# Shaping a minibinder against an archaeal aspartyl protease

The target is an aspartyl protease from a Candidatus Bathyarchaeota archaeon, possibly one domain of the full protein.

Target sequence: MGHIWVNVKLLNPKTGGEIETKALIDTGATYTVVPVEIARKLGLENLGFVDVKTASGSERLWESEVRIRMFDRERSSPILVSEKIDVLLIGVVTLEILRLKVDPTTGIVEELPLLLYTVYIRG

The starting design was a 68-residue minibinder: DHPRVYRYEFDGRTFTILMDDDGNIEVLTPVEDEAEARAVIRDFYRDYLRARGYDVDDDEIEIERVPQ

A model of the two together, with the target as the first chain:
Amino acid sequence: MGHIWVNVKLLNPKTGGEIETKALIDTGATYTVVPVEIARKLGLENLGFVDVKTASGSERLWESEVRIRMFDRERSSPILVSEKIDVLLIGVVTLEILRLKVDPTTGIVEELPLLLYTVYIRG
Amino acid sequence: DHPRVYRYEFDGRTFTILMDDDGNIEVLTPVEDEAEARAVIRDFYRDYLRARGYDVDDDEIEIERVPQ
Repeated sequence: MGHIWVNVKLLNPKTGGEIETKALIDTGATYTVVPVEIARKLGLENLGFVDVKTASGSERLWESEVRIRMFDRERSSPILVSEKIDVLLIGVVTLEILRLKVDPTTGIVEELPLLLYTVYIRG
Repeated sequence: DHPRVYRYEFDGRTFTILMDDDGNIEVLTPVEDEAEARAVIRDFYRDYLRARGYDVDDDEIEIERVPQ
């Protein structure tokens, strides 16, 4: 099974915008990719650009950040915005930020515990 | 004040690391045990500081587990 669909909420606290949508979990993608129409409706800020290779050539995606809620967890995640998709794609970085692990063989989603540290320099 | 995401190569693996400006840090990629988490954090933080011009040694880096 290669297709895992999930209901997610995207939130922009700066604008108060919220959108609920179905998303495809794509364990082969590093970063979450958001359709441009959704990003515009939420008022997401363009934080820069990256060029990526696709099957149809190259595509210029802009970078942004959005709060993503799924599986009763919610955190801000870096994302890329694309003009060429109609479906929200959830990448590995977003899953890890939410402490979720997806078994690519079974599609089972597991929740991981929070492992938090403080790091500093001893004077 | 929001933590930043870093992708760090350690021991042949890529780890997603979340760290804020106050030194609160998480290794988000699953680890085998706490020793691996601490090793990744130490190596990452040393490289992070050295890349920014700070001359630090491993024994100067303190790592404290935050109680859950």

The site had two parts. The target's C-terminal stretch, L114 to R122, ran between the binder's third strand and tail, beside its first helix. Nearby, a target helix presented V93, E96 and I97. Residues numbered 68 or below belong to the binder unless stated otherwise.

All structures and binding outcomes here are computational predictions, and none comes from an assay.

## The target helix and Y117

The first design combined R7T and R38W. R7, on the first strand, had packed on V93 and formed a salt bridge with E96, while helical R38 lay against Y117. The predicted affinity roughly equaled that of the starting design, which was kept. T7 hydrogen-bonded to the target's Y31, and W38 still touched Y117. The new contact may have offset the lost salt bridge.

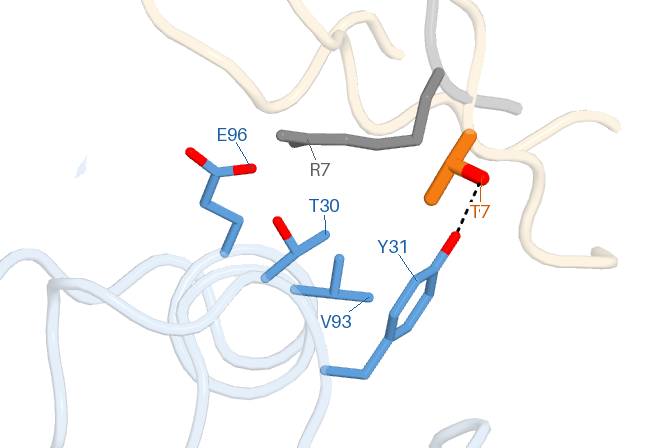
R7T near the target's Y31, V93 and E96, with the old side chain gray, the new one orange and target residues blue. Throughout, dashed lines are the polar contacts of just the one model drawn; the text goes by what most predictions agree on, which may be fewer bonds.

Next came I41V and I63V. Helical I41 had packed on Y117 and V119, and I63, in the tail, on Y117. The effect on predicted binding was favorable, and this became the best design so far. Both valines touched Y117, while V27 gained a backbone hydrogen bond with L115 and packing on Y117. Smaller side chains may have let the target strand settle closer, though neither mutation was tested alone.

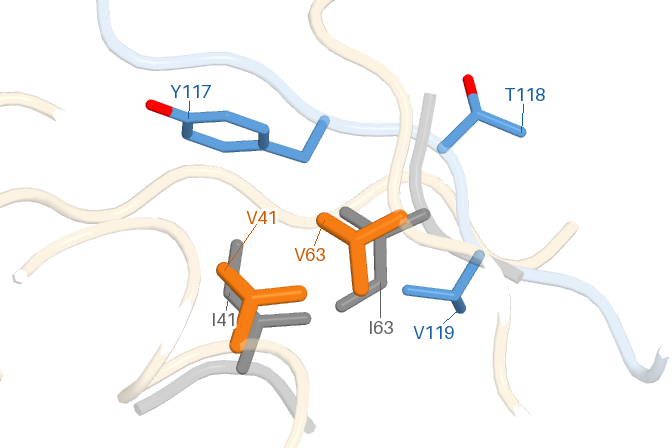
I41V and I63V beside the target's Y117, T118 and V119.

## Both edges of the target strand

G23A and E64V altered opposite sides of the strand. G23 had paired through its backbone with V119, and E64 with T118, while also hydrogen-bonding to and packing on Y120. With both in place, predicted binding fell, and they were dropped. The backbone pairing survived, but valine could not hydrogen-bond to Y120. These contacts did not establish which mutation was responsible.

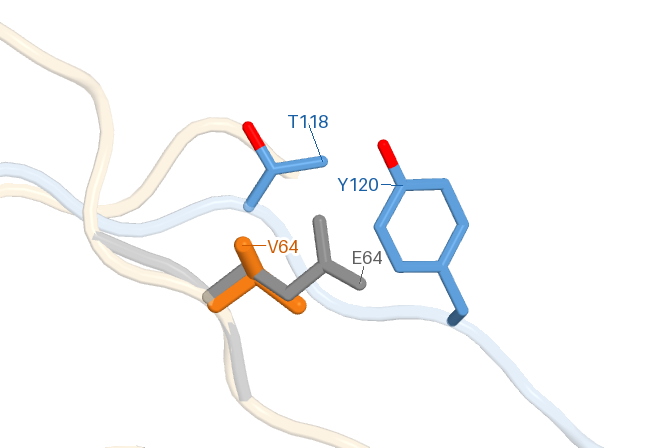
E64V beside the target's T118 and Y120.

V27A shortened the third-strand residue that paired with L115 and packed on Y117. It was likely a setback for binding and was not kept. A27 only grazed L115, and the pairing of G23 with V119 also disappeared. Valine favors strand geometry more than alanine does, so it probably steadied this whole edge.

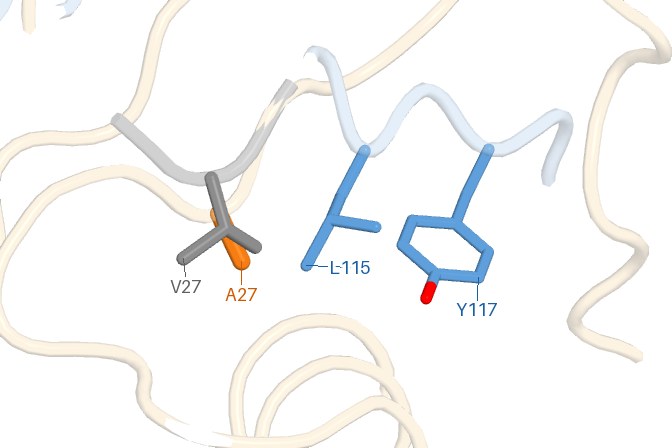
V27A beside the target's L115 and Y117.

E64P replaced the glutamate that contacted T118 and Y120. It rendered the binder more potent in the prediction and was carried forward. P64 kept the backbone bond with T118 and packed on both residues, while V63 gained contact with V119. Proline restricts the backbone and may have held the tail in a shape suited to pairing. The side-chain hydrogen bond to Y120 appeared dispensable.

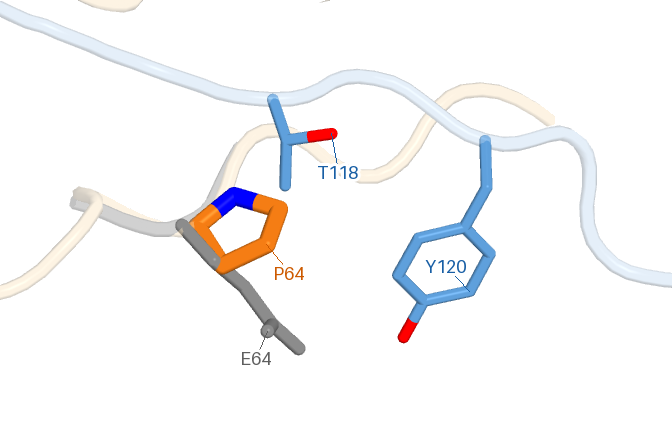
E64P beside the target's T118 and Y120.

V41A and E62H followed. V41 had touched Y117, while E62 had paired with Y120, packed on Y120 and R122, and formed a salt bridge with R122. Predicted binding was improved, and both joined the best design so far. A41 still reached Y117, and H62 kept the pairing and packing without the salt bridge. Alanine may have eased crowding, or the histidine ring may have suited its flat neighbors.

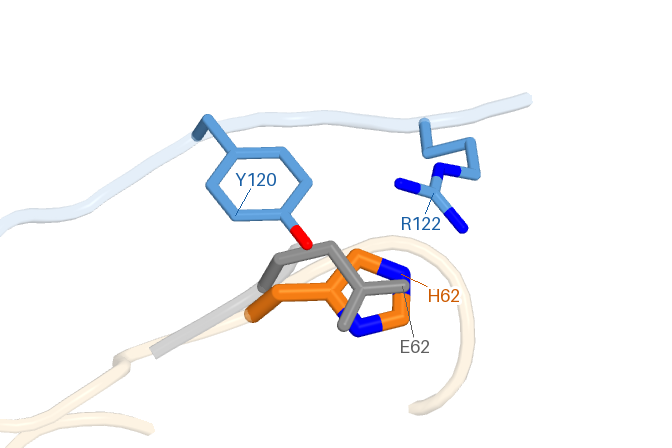
E62H beside the target's Y120 and R122.

G23A was then tried alone, at the glycine paired with V119. The predicted affinity about equaled that of the best design so far, so glycine stayed. A23 added packing on V119, but A41 lost touch with Y117. There seemed to be room for a methyl group, with little to gain from it.

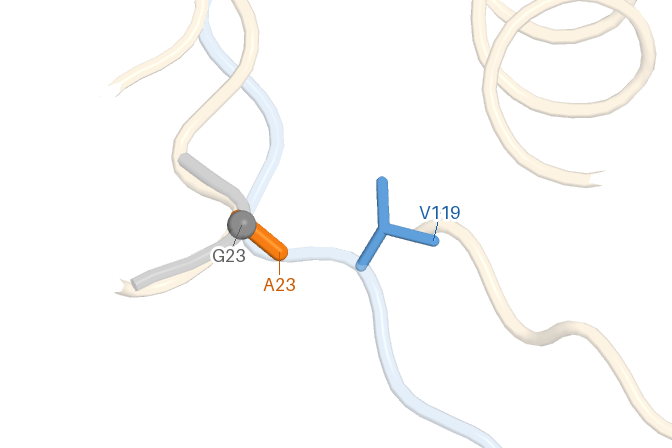
G23A beside the target's V119.

## The target's tail and the binder's tail

L49Y and D59Y introduced aromatic rings. Helical L49 had packed on I121, and D59, in a loop, had only brushed R122. The effect on predicted binding was strongly detrimental, and both were rejected. No reliable bound arrangement emerged. Tyrosine may have been too bulky near I121, but there were no contacts to confirm this.

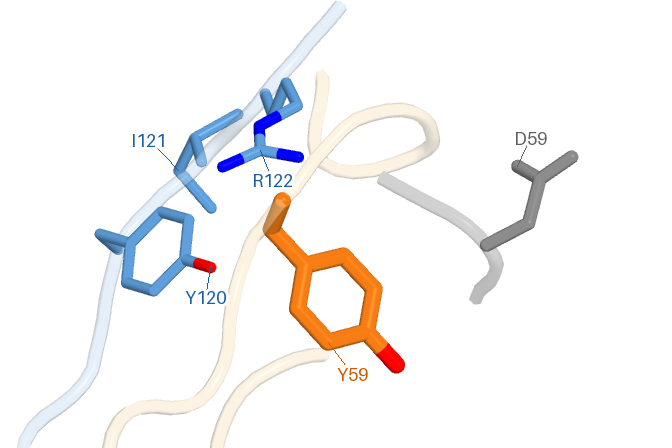
D59Y laid onto the earlier design's pose, near the target's Y120, I121 and R122.

G23A returned with P64V. G23 had paired with V119, and P64 had paired with T118 and packed on T118 and Y120. With these in place, predicted binding fell, so neither was kept. V64 retained the backbone bond but no longer packed on T118. Since G23A alone had been about neutral, losing proline was the likelier cause.

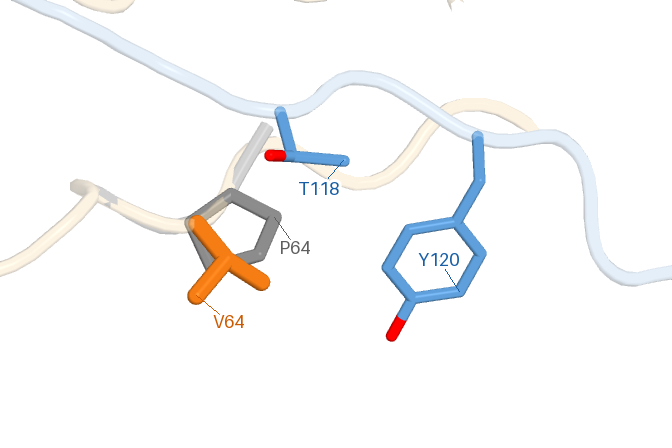
P64V beside the target's T118 and Y120.

E26D and I61T came next. E26, on the third strand, had formed a salt bridge with R75 and packed on L114, while I61 had rested on I121. The pair was likely a major setback for binding and was discarded. The complex could not be modelled with confidence. Aspartate has less reach and threonine less nonpolar surface, so either could have mattered.

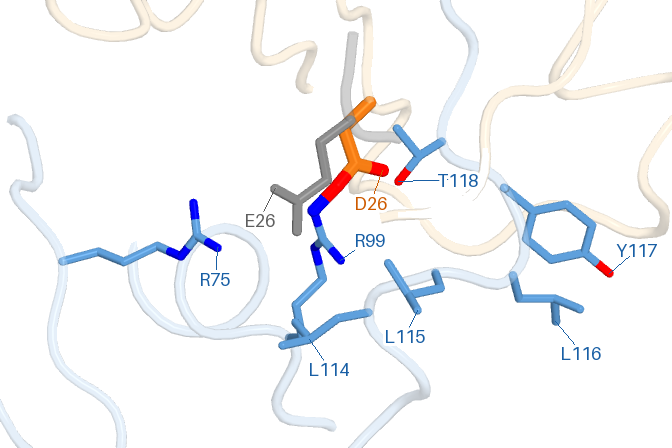
E26D near the target's R75, R99 and L114 to T118.

## Around E96, I97 and Y117

T29A and E34A removed polar side chains. T29, in a loop, had hydrogen-bonded to E96, and helical E34 to Y117. The mutations rendered the binder far less potent in the prediction and were dropped. A29 merely packed on E96, and A34 scarcely reached the target. Losing these hydrogen bonds probably loosened both parts of the site, though their separate contributions were unknown.

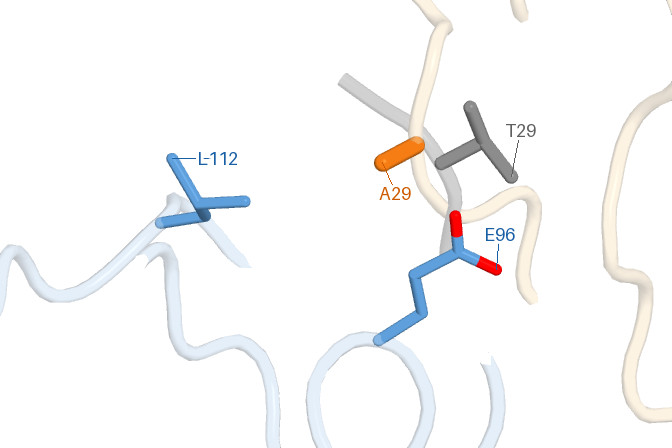
T29A near the target's E96 and L112.

L28K changed the loop residue lying on E96 and I97. Predicted binding was severely impaired, so leucine stayed. K28 touched both residues and even added a hydrogen bond to the backbone of I97. That bond probably could not repay the cost of placing a charge where leucine had covered nonpolar surface.

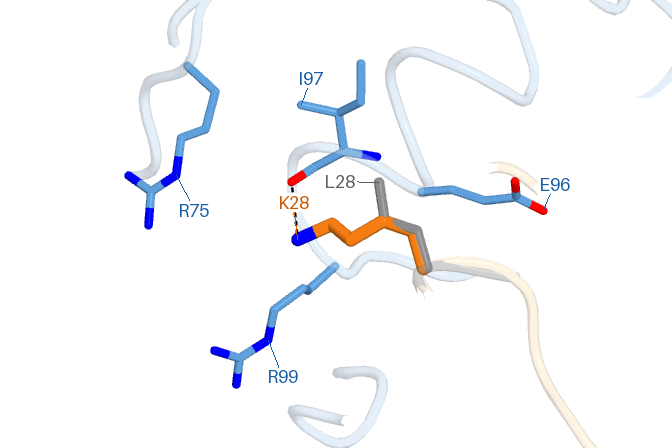
L28K among the target's R75, E96, I97 and R99.

A37P was paired with I61Q. Helical A37 had packed on L115 and Y117, and I61 on I121. The predicted affinity trailed far behind that of the best design so far, which was retained. No trustworthy pose was found. Proline may have distorted the helix, and glutamine, like threonine earlier, put a polar group beside I121.

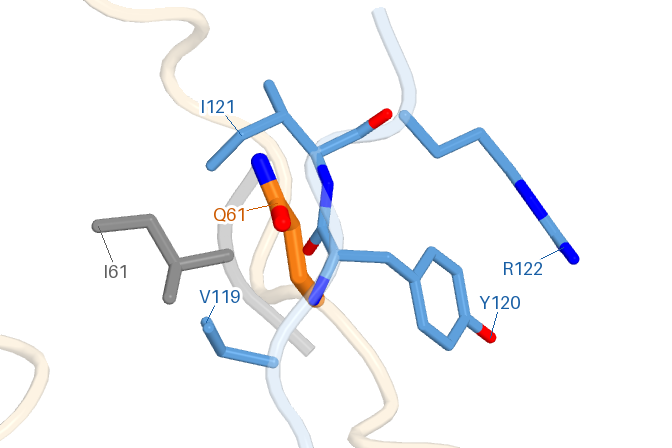
I61Q laid onto the earlier design's pose, near the target's V119 to R122.

A41V restored valine where alanine had touched Y117. Its effect on predicted binding was detrimental, and alanine stayed. V41 also packed on Y117, so the contacts offered little explanation. Still, this isolated change suggested that V41A had contributed to the earlier gain, perhaps because alanine is smaller and better suited to a helix.

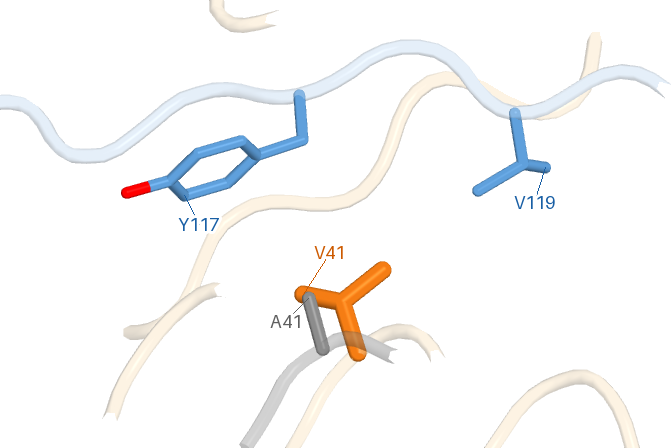
A41V beside the target's Y117 and V119.

N24E and L28H were tried together. N24, on the third strand, had only skimmed L116 to T118, while L28 covered E96 and I97. With both in place, predicted binding fell sharply, and they were rejected. E24 packed on L116, and H28 hydrogen-bonded to the backbone of E96, but V27 lost its hold on L115 and Y117. As with lysine, a polar residue at 28 seemed a poor fit, although N24E may have contributed.

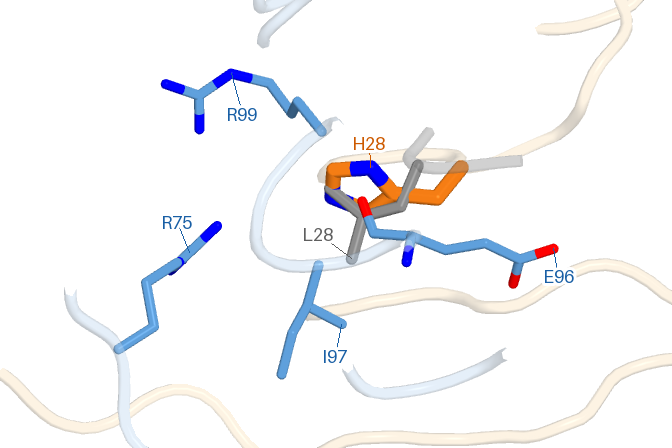
L28H among the target's R75, E96, I97 and R99.

## The binder's sheet and first helix

R7L and V31R changed the arginine that contacted V93 and E96 and a loop valine that just reached L115. They were likely a major setback for binding and were not kept. The prediction gave no dependable complex. Since R7T had been tolerated alongside R38W, the lost salt bridge alone seemed an insufficient explanation. Leucine at 7 or a bulky charge at 31 may have fitted poorly.

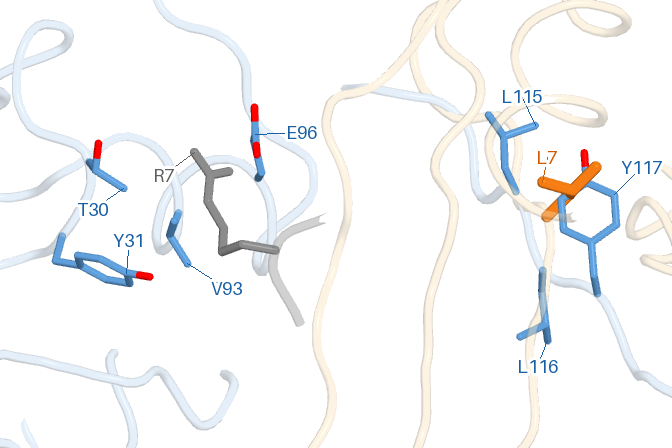
R7L laid onto the earlier design's pose, near the target's Y31, V93, E96 and L115 to Y117.

V27D came with Y45M. V27 had paired with L115 and packed on Y117, while helical Y45 lay across V119 and I121. The pair rendered the binder far less potent in the prediction and was discarded. The binder could not be placed with confidence. Aspartate, like alanine, is a poor strand former and may have weakened the pairing, but the lost aromatic ring could also have mattered.

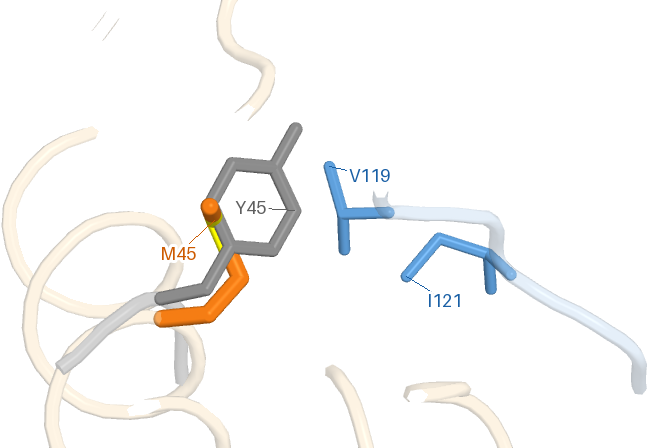
Y45M laid onto the earlier design's pose, near the target's V119 and I121.

## The whole interface

The best design overall carried I41A, E62H, I63V and E64P. It was predicted to bind far better than the starting design, with a confidently modelled interface.

Final sequence: DHPRVYRYEFDGRTFTILMDDDGNIEVLTPVEDEAEARAVARDFYRDYLRARGYDVDDDEIHVPRVPQ

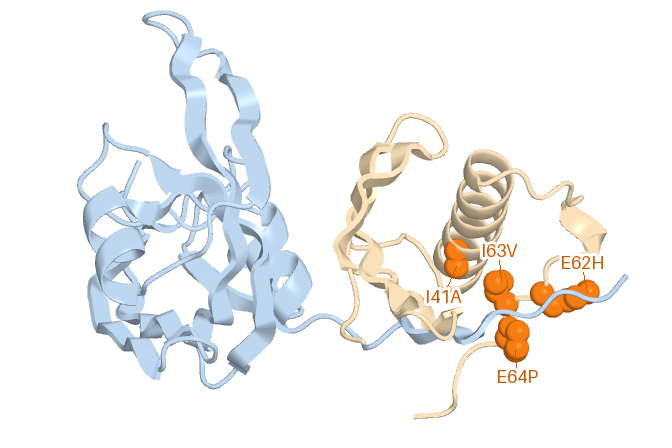
The final complex, with the target pale blue, the binder pale orange and side chains that differ from the start as orange spheres.

The predictions favor a binder that pairs with both edges of the target's C-terminal strand, using positions 23, 25 and 27 on one side and 60, 62, 64 and 66 on the other. Single mutations gave the clearest preferences: strand-forming valine at 27, nonpolar leucine at 28 against I97, small alanine at 41 against Y117, and rigid proline at 64 against T118 and Y120.

Paired mutations gave less certain support for H62 and V63, for nonpolar packing on V119 and I121 by Y45, L49 and I61, and for polar contacts from E26 to R75, T29 to E96 and E34 to Y117. The predictions argue against polar side chains at 28 and against shrinking 27 or enlarging 41. More tentatively, they disfavor polar residues at 61, a charge at 27 and proline at helical position 37.